Fitting a helical minibinder to a sigma-70 factor

This site posed a problem of mixed chemistry: leucine, isoleucine and methionine side chains lay among glutamines and charges of both signs, spread over several helices. The target was a sigma-70 family RNA polymerase sigma factor from Hymenobacteraceae, and the binder had 75 residues. All structures and binding outcomes here were computed, and none was measured.

Target sequence: MEPTAFADLLAQHQDLLYKVATLYCPDSDDRQDLLQEMRVQVWQSFPRYDRRVALSTWLYRVALNTAISFYRQTARRQARTVGLTAEALHMPEPSTSDQEGQLRRLEQFISELGELDKALMLLYLEAHPHAVIADILGISLSNVATKVGRIKEKLKHRFAATTSPSDGTR

Starting binder: MSLEEIEEFIKKEFETLFEEYGEDPSKIGKKLSDKVEELIKKNPDYEIETLEYFYYQIARYYLLYRLQKWLKENQ

Structure prediction before any mutation:
Amino acid sequence: MEPTAFADLLAQHQDLLYKVATLYCPDSDDRQDLLQEMRVQVWQSFPRYDRRVALSTWLYRVALNTAISFYRQTARRQARTVGLTAEALHMPEPSTSDQEGQLRRLEQFISELGELDKALMLLYLEAHPHAVIADILGISLSNVATKVGRIKEKLKHRFAATTSPSDGTR
Amino acid sequence: MSLEEIEEFIKKEFETLFEEYGEDPSKIGKKLSDKVEELIKKNPDYEIETLEYFYYQIARYYLLYRLQKWLKENQ
């Protein structure tokens, strides 16, 4: 692939790459490292891209596989650190009385999802059909439906425990 | 633009696009990226870190508002 054509491909899909990188790496340095690794993996894998697959589907597969691998390496390193300073992780939850407080709680919810659940949530919120999600993630269609339901229940439980339903219904 | 100014710009533009496009999140992300690219053309001396922060905030607000909407749909 010519370097200019590849740069155009990446420019046309920057939002896809940033959605994946932001979902897995809220820290700026980690996010920049993940983005560069995704670009490398796309470049190296593109000669084997089967054009019978939609380009965005293929890009999600490459980006998400890269992010999951990167996340696992980061989580392993952080787990060792947490084992040494576990009490430092106890932080009070912010108030849910304003929009910014609720957005921070949603960011916390995202940080608590496992790497496969992060990917599935992103693809679902992107309005991909369950069959497309199943193809990207390499899982069965019934697994997609079950996992979407479980993520939804985690979301409801997380906010029911910290937010009165009456705050949301007035 | 400071980082705070970038975040506030993206937040306001995101909210405006939500009103215009309703529940089509793929169009919101693309339209906001197009607006940022237009801004970048008008300010060619923006640093790479500034450009990264624009795209990060677009992705961040998209994820948060889509998730918030999903939460509200299930209440």

The binder initially met the target mainly through helix 3. Each variant was made from, and compared with, the best design so far, called the parent. Edited residues always belong to the binder, and their contact partners to the target.

The first variant combined E52A and A59K. E52 had rested against target Y18 and Q32, and A59 against Y18, K19 and T22. Predicted affinity fell sharply, and the binder could not be placed reliably. Lysine may have been too large for the alanine's space, although the edits were not separated.

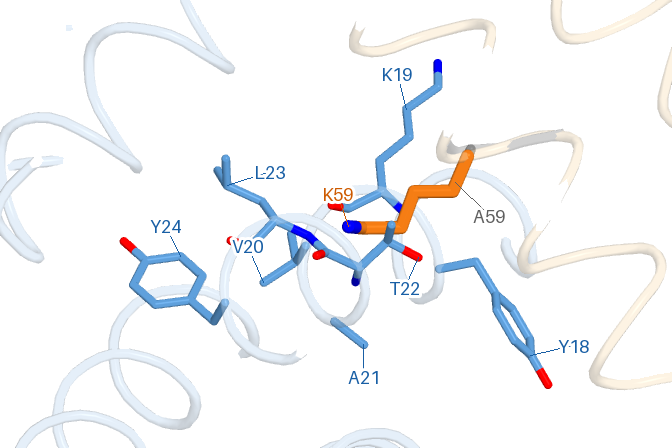
A59K overlaid on the parent's pose near target Y18, K19 and T22, with the old side chain gray, the new one orange and target residues blue. Only one of the repeated predictions is pictured each time, with dashes for its possible hydrogen bonds; the text goes by what most predictions agree on, which may be fewer bonds.

R60H and R66D replaced two arginines, one salt-bridged to target E107 and the other lying against L125. Predicted binding was essentially unchanged, and the parent stayed. H60 still touched E107, while D66 sat near the like-charged target E126. Apparently neither arginine was indispensable.

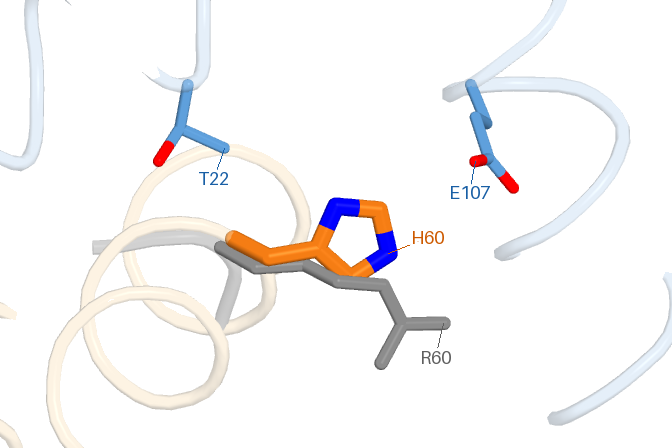
R60H beside target T22 and E107.

Next came L63M and L67K. L63 had touched target T22 and L23, while L67 sat among L106, F109, I110, M121 and L155. Predicted binding was far weaker. The binder shifted, with M63 meeting target K19, L122 and L125, and K67 pairing with E107. The hydrophobic patch probably could not accommodate a charge.

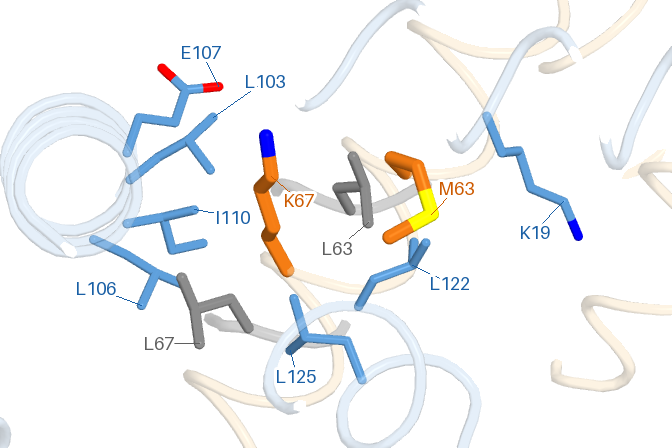
L67K and L63M amid target K19, L106, E107, L122 and L125.

Y62F, L64N and R66Q were tried together. Y62 had hydrogen-bonded to target E126, L64 had covered L103, L106 and E107, and R66 had touched L125. Predicted affinity fell. In an altered pose, F62 only grazed target K19, N64 hydrogen-bonded to Q102, and Q66 made little contact. Losing the tyrosine hydroxyl and the leucine's nonpolar surface could both have mattered.

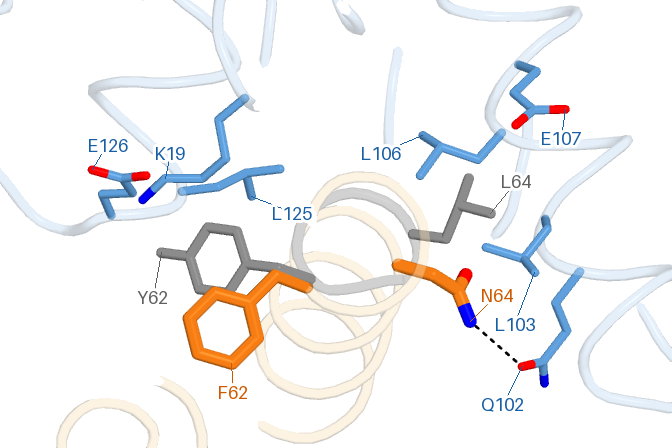
L64N and Y62F with target K19, Q102, L103 and E126.

Another variant paired E19L, in helix 1, with L67I. Binder E19 had no consistent partner, whereas L67 occupied the hydrophobic patch. Predicted affinity rose, and both edits entered the parent. L19 also lacked a steady contact, I67 lay against target L125, L155 and F159, and binder K11 now reached Q99. The branched isoleucine may have reseated the helix, but the contacts did not reveal which edit helped.

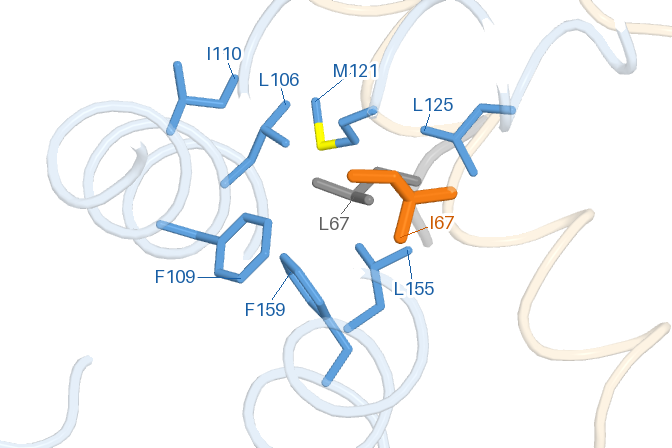
L67I among target L106, M121, L125, L155 and F159.

K11N and E15D shortened two helix 1 residues that both leaned on target Q99. The result was a large fall in predicted affinity. Both replacements only brushed Q99, and binder Q68 lost its hydrogen bond to Q102, suggesting that reach from helix 1 mattered.

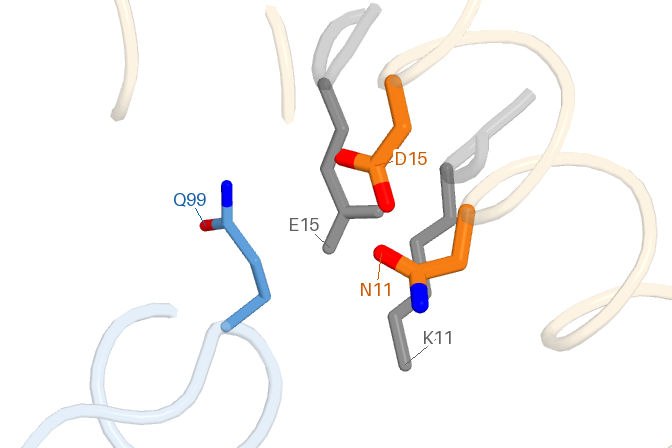
K11N and E15D next to target Q99.

E52D, Y56R and Q68N followed. E52 had touched target Y18 and hydrogen-bonded to Q32, Y56 had lain over T22 and R31, and Q68 had hydrogen-bonded to Q102. This combination weakened predicted binding. D52 formed a salt bridge with target R31, and R56 one with E107, but R56 also approached the positive R31, and N68 had no lasting contact. Repulsion and the missing hydrogen bond plausibly outweighed the new ion pairs.

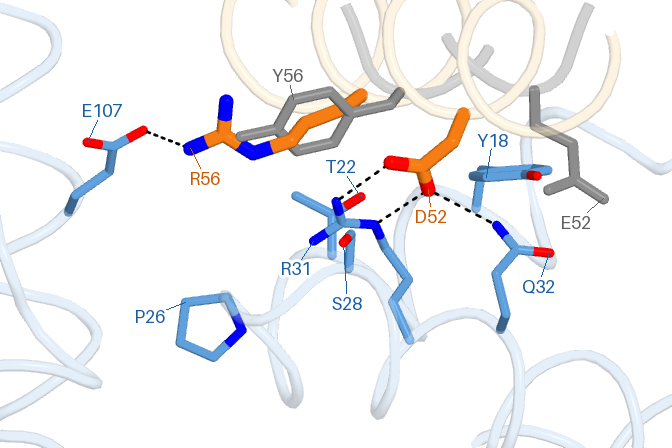
Y56R and E52D near target Y18, R31, Q32 and E107.

E52K and I67Q changed the glutamate beside target Y18 and Q32 and the isoleucine against L125, L155 and F159. Predicted binding became much weaker. K52 retained only Q32, while Q67 met L106 and F159. A positive charge near target R31 and an amide in nonpolar surroundings were both likely liabilities.

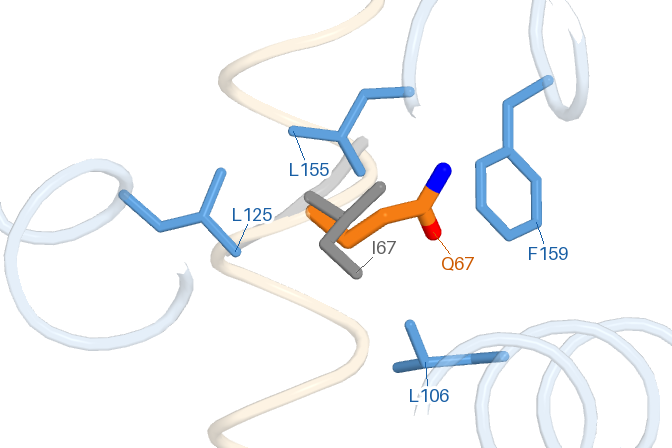
I67Q with target L106, L125, L155 and F159.

E52D, L63I and R66K made a chemically conservative set. In the parent, E52 contacted target Y18 and Q32, L63 merely skimmed L106, I110 and L122, and R66 touched L125. Predicted binding was stronger, so all three were carried forward. D52 hydrogen-bonded to target Y18 and Q32 and paired with R31, I63 settled against K19 and L23, and K66 hydrogen-bonded to the L125 backbone. Binder K11 also gained a salt bridge to E100, and binder L19 reached Q99. The shorter acid seemed well matched to its polar neighbors, though it could not be credited alone.

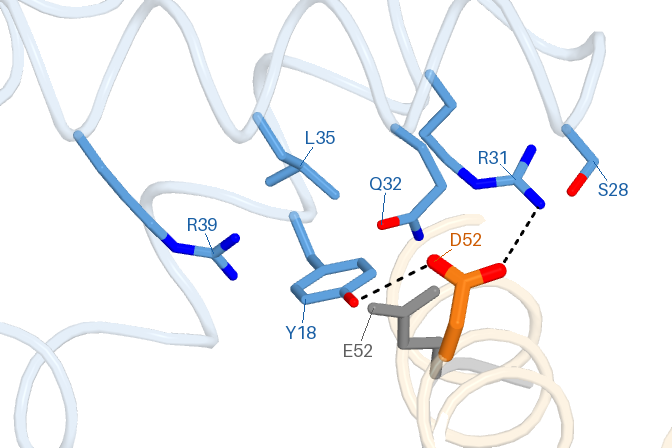
E52D among target Y18, R31 and Q32.

The new parent received D52H, Y56E and Q68Y. D52 had held that polar network, Y56 had covered target T22 and R31, and Q68 had hydrogen-bonded to Q99 and Q102. Predicted affinity dropped. H52 kept only Y18, E56 took over the R31 salt bridge, and Y68 lay against Q102 and L106. Relocating the acid probably did not repay the lost hydrogen bonds.

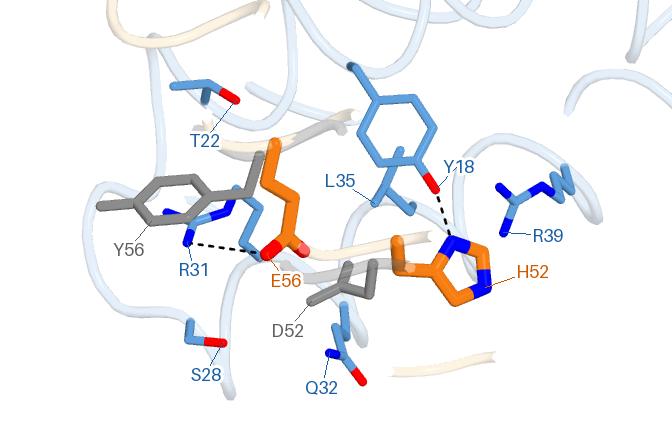
Y56E and D52H near target Y18, T22, R31 and Q32.

E15F and Y55L altered residues that touched target Q99 and Y18, respectively. Predicted affinity fell steeply. L55 still reached Y18, along with target Q14, but F15 found no stable partner, and the binder moved, breaking the pairing of its K11 with E100. Loosening of helix 1 from the target may explain part of the loss.

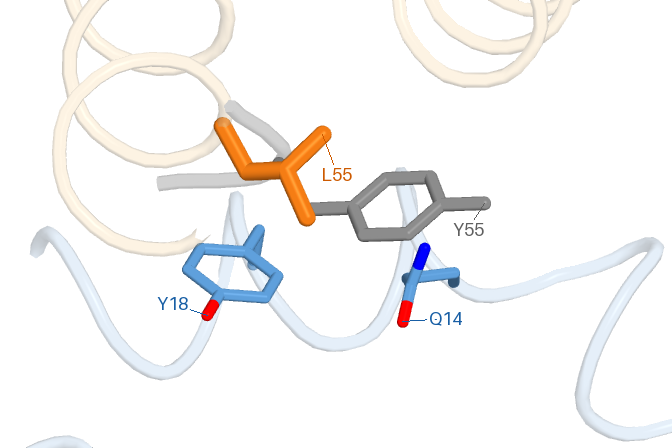
Y55L beside target Q14 and Y18.

R60S, W70K and L71I came next. R60 had paired with target E107, W70 had hydrogen-bonded to Y124 while spanning L125, K152, L155 and K156, and L71 had touched L155 and F159. Binding was predicted to be far weaker. In a displaced pose, S60 made only glancing contacts, K70 kept just Y124 and L125, and I71 met K156 and F159. Lysine was probably a poor substitute for a broad ring on a surface already bearing lysines.

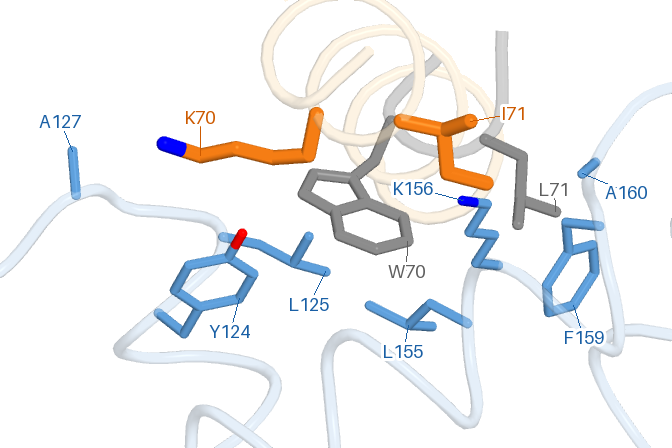
W70K and L71I with target Y124, L125, K156 and F159.

K11R, R60G and I63V affected the salt bridges to target E100 and E107 and the contact with K19 and L23. Predicted binding weakened. Both bridges vanished, R11 touching Q99 instead and G60 scarcely reaching the target, while V63 moved to L106. Glycine may also have destabilized helix 3.

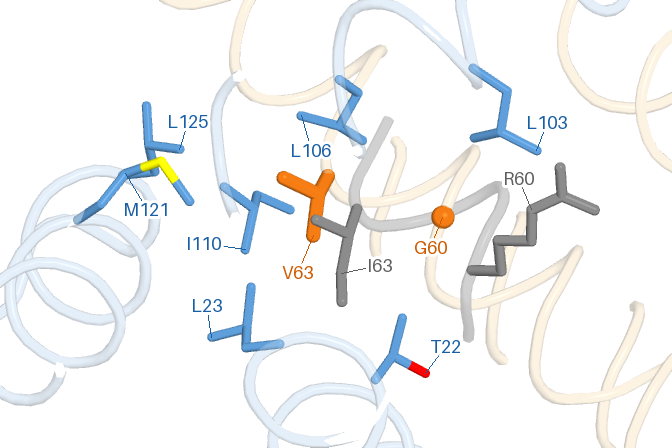
I63V and R60G near target T22, L23, L103 and L106.

I67Q was then combined with N74T. In this parent, I67 nestled among target L106, I110, M121 and L125, and the loop residue N74 hardly reached K156. Predicted affinity fell a long way, and no dependable binding pose emerged. Since N74 was peripheral, a polar group in the hydrophobic patch was the likelier cause.

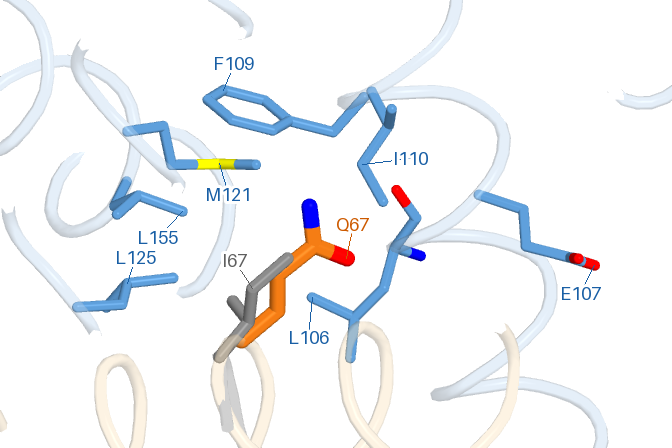
I67Q overlaid on the parent's pose among target L106, I110, M121 and L125.

Y61N and I67L changed the tyrosine against target L103 and the isoleucine in that same patch. Predicted affinity held about level, and the parent was retained. N61 lost steady contact, while L67 kept the isoleucine's partners and added target L155. Either aliphatic residue seemed to fit and Y61 looked dispensable, unless opposing effects cancelled.

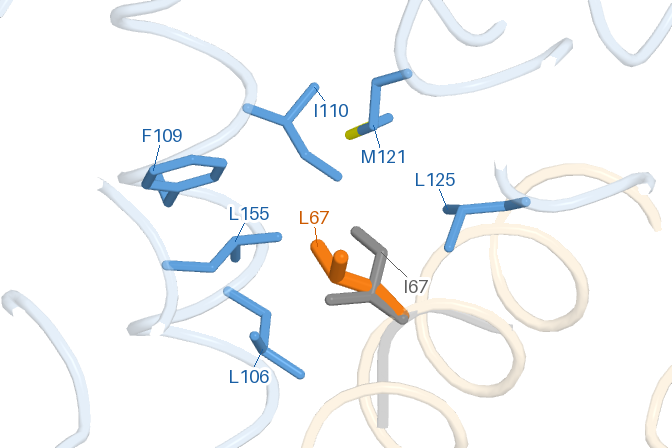
I67L among target L106, I110, M121, L125 and L155.

The best design overall carried E19L, E52D, L63I, R66K and L67I. Its interface was confidently modelled, and its predicted binding was far stronger than the starting binder's.

Final binder: MSLEEIEEFIKKEFETLFLEYGEDPSKIGKKLSDKVEELIKKNPDYEIETLDYFYYQIARYYILYKIQKWLKENQ

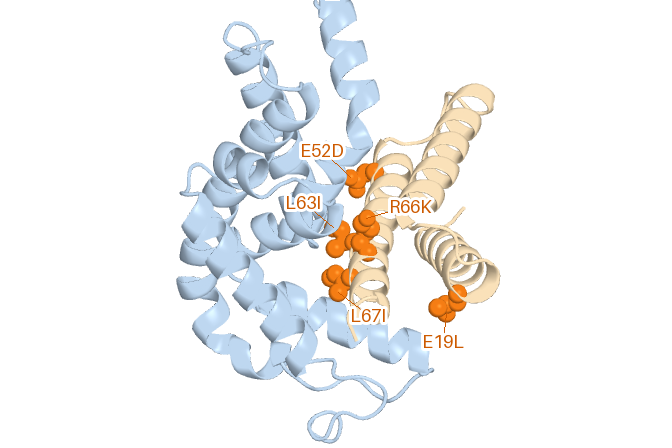
The final complex, with the target pale blue, the binder pale orange and side chains that differ from the start as orange spheres.

The predictions favored a helix with a nonpolar core and well-matched polar edges, although grouped edits left each position's share uncertain. The clearest preference was for isoleucine or leucine at binder position 67, facing target L106, I110, M121 and L125. Around it, the favored binder had aliphatic residues at 63, 64 and 71, tryptophan at 70, a small residue at 59, and tyrosines at 55, 56 and 62. At the edges, it offered aspartate at 52 to target Y18, R31 and Q32, glutamine at 68 to Q99 and Q102, and long polar side chains at 11 and 15 to E100 and Q99.

Binder positions 61 and 66 appeared more forgiving, and 60 tolerated histidine. The predictions argued most consistently against a polar or charged residue at 67. They also disfavored variants with lysine at 52, 59 or 70, serine or glycine at 60, or shortened side chains at 11 and 15.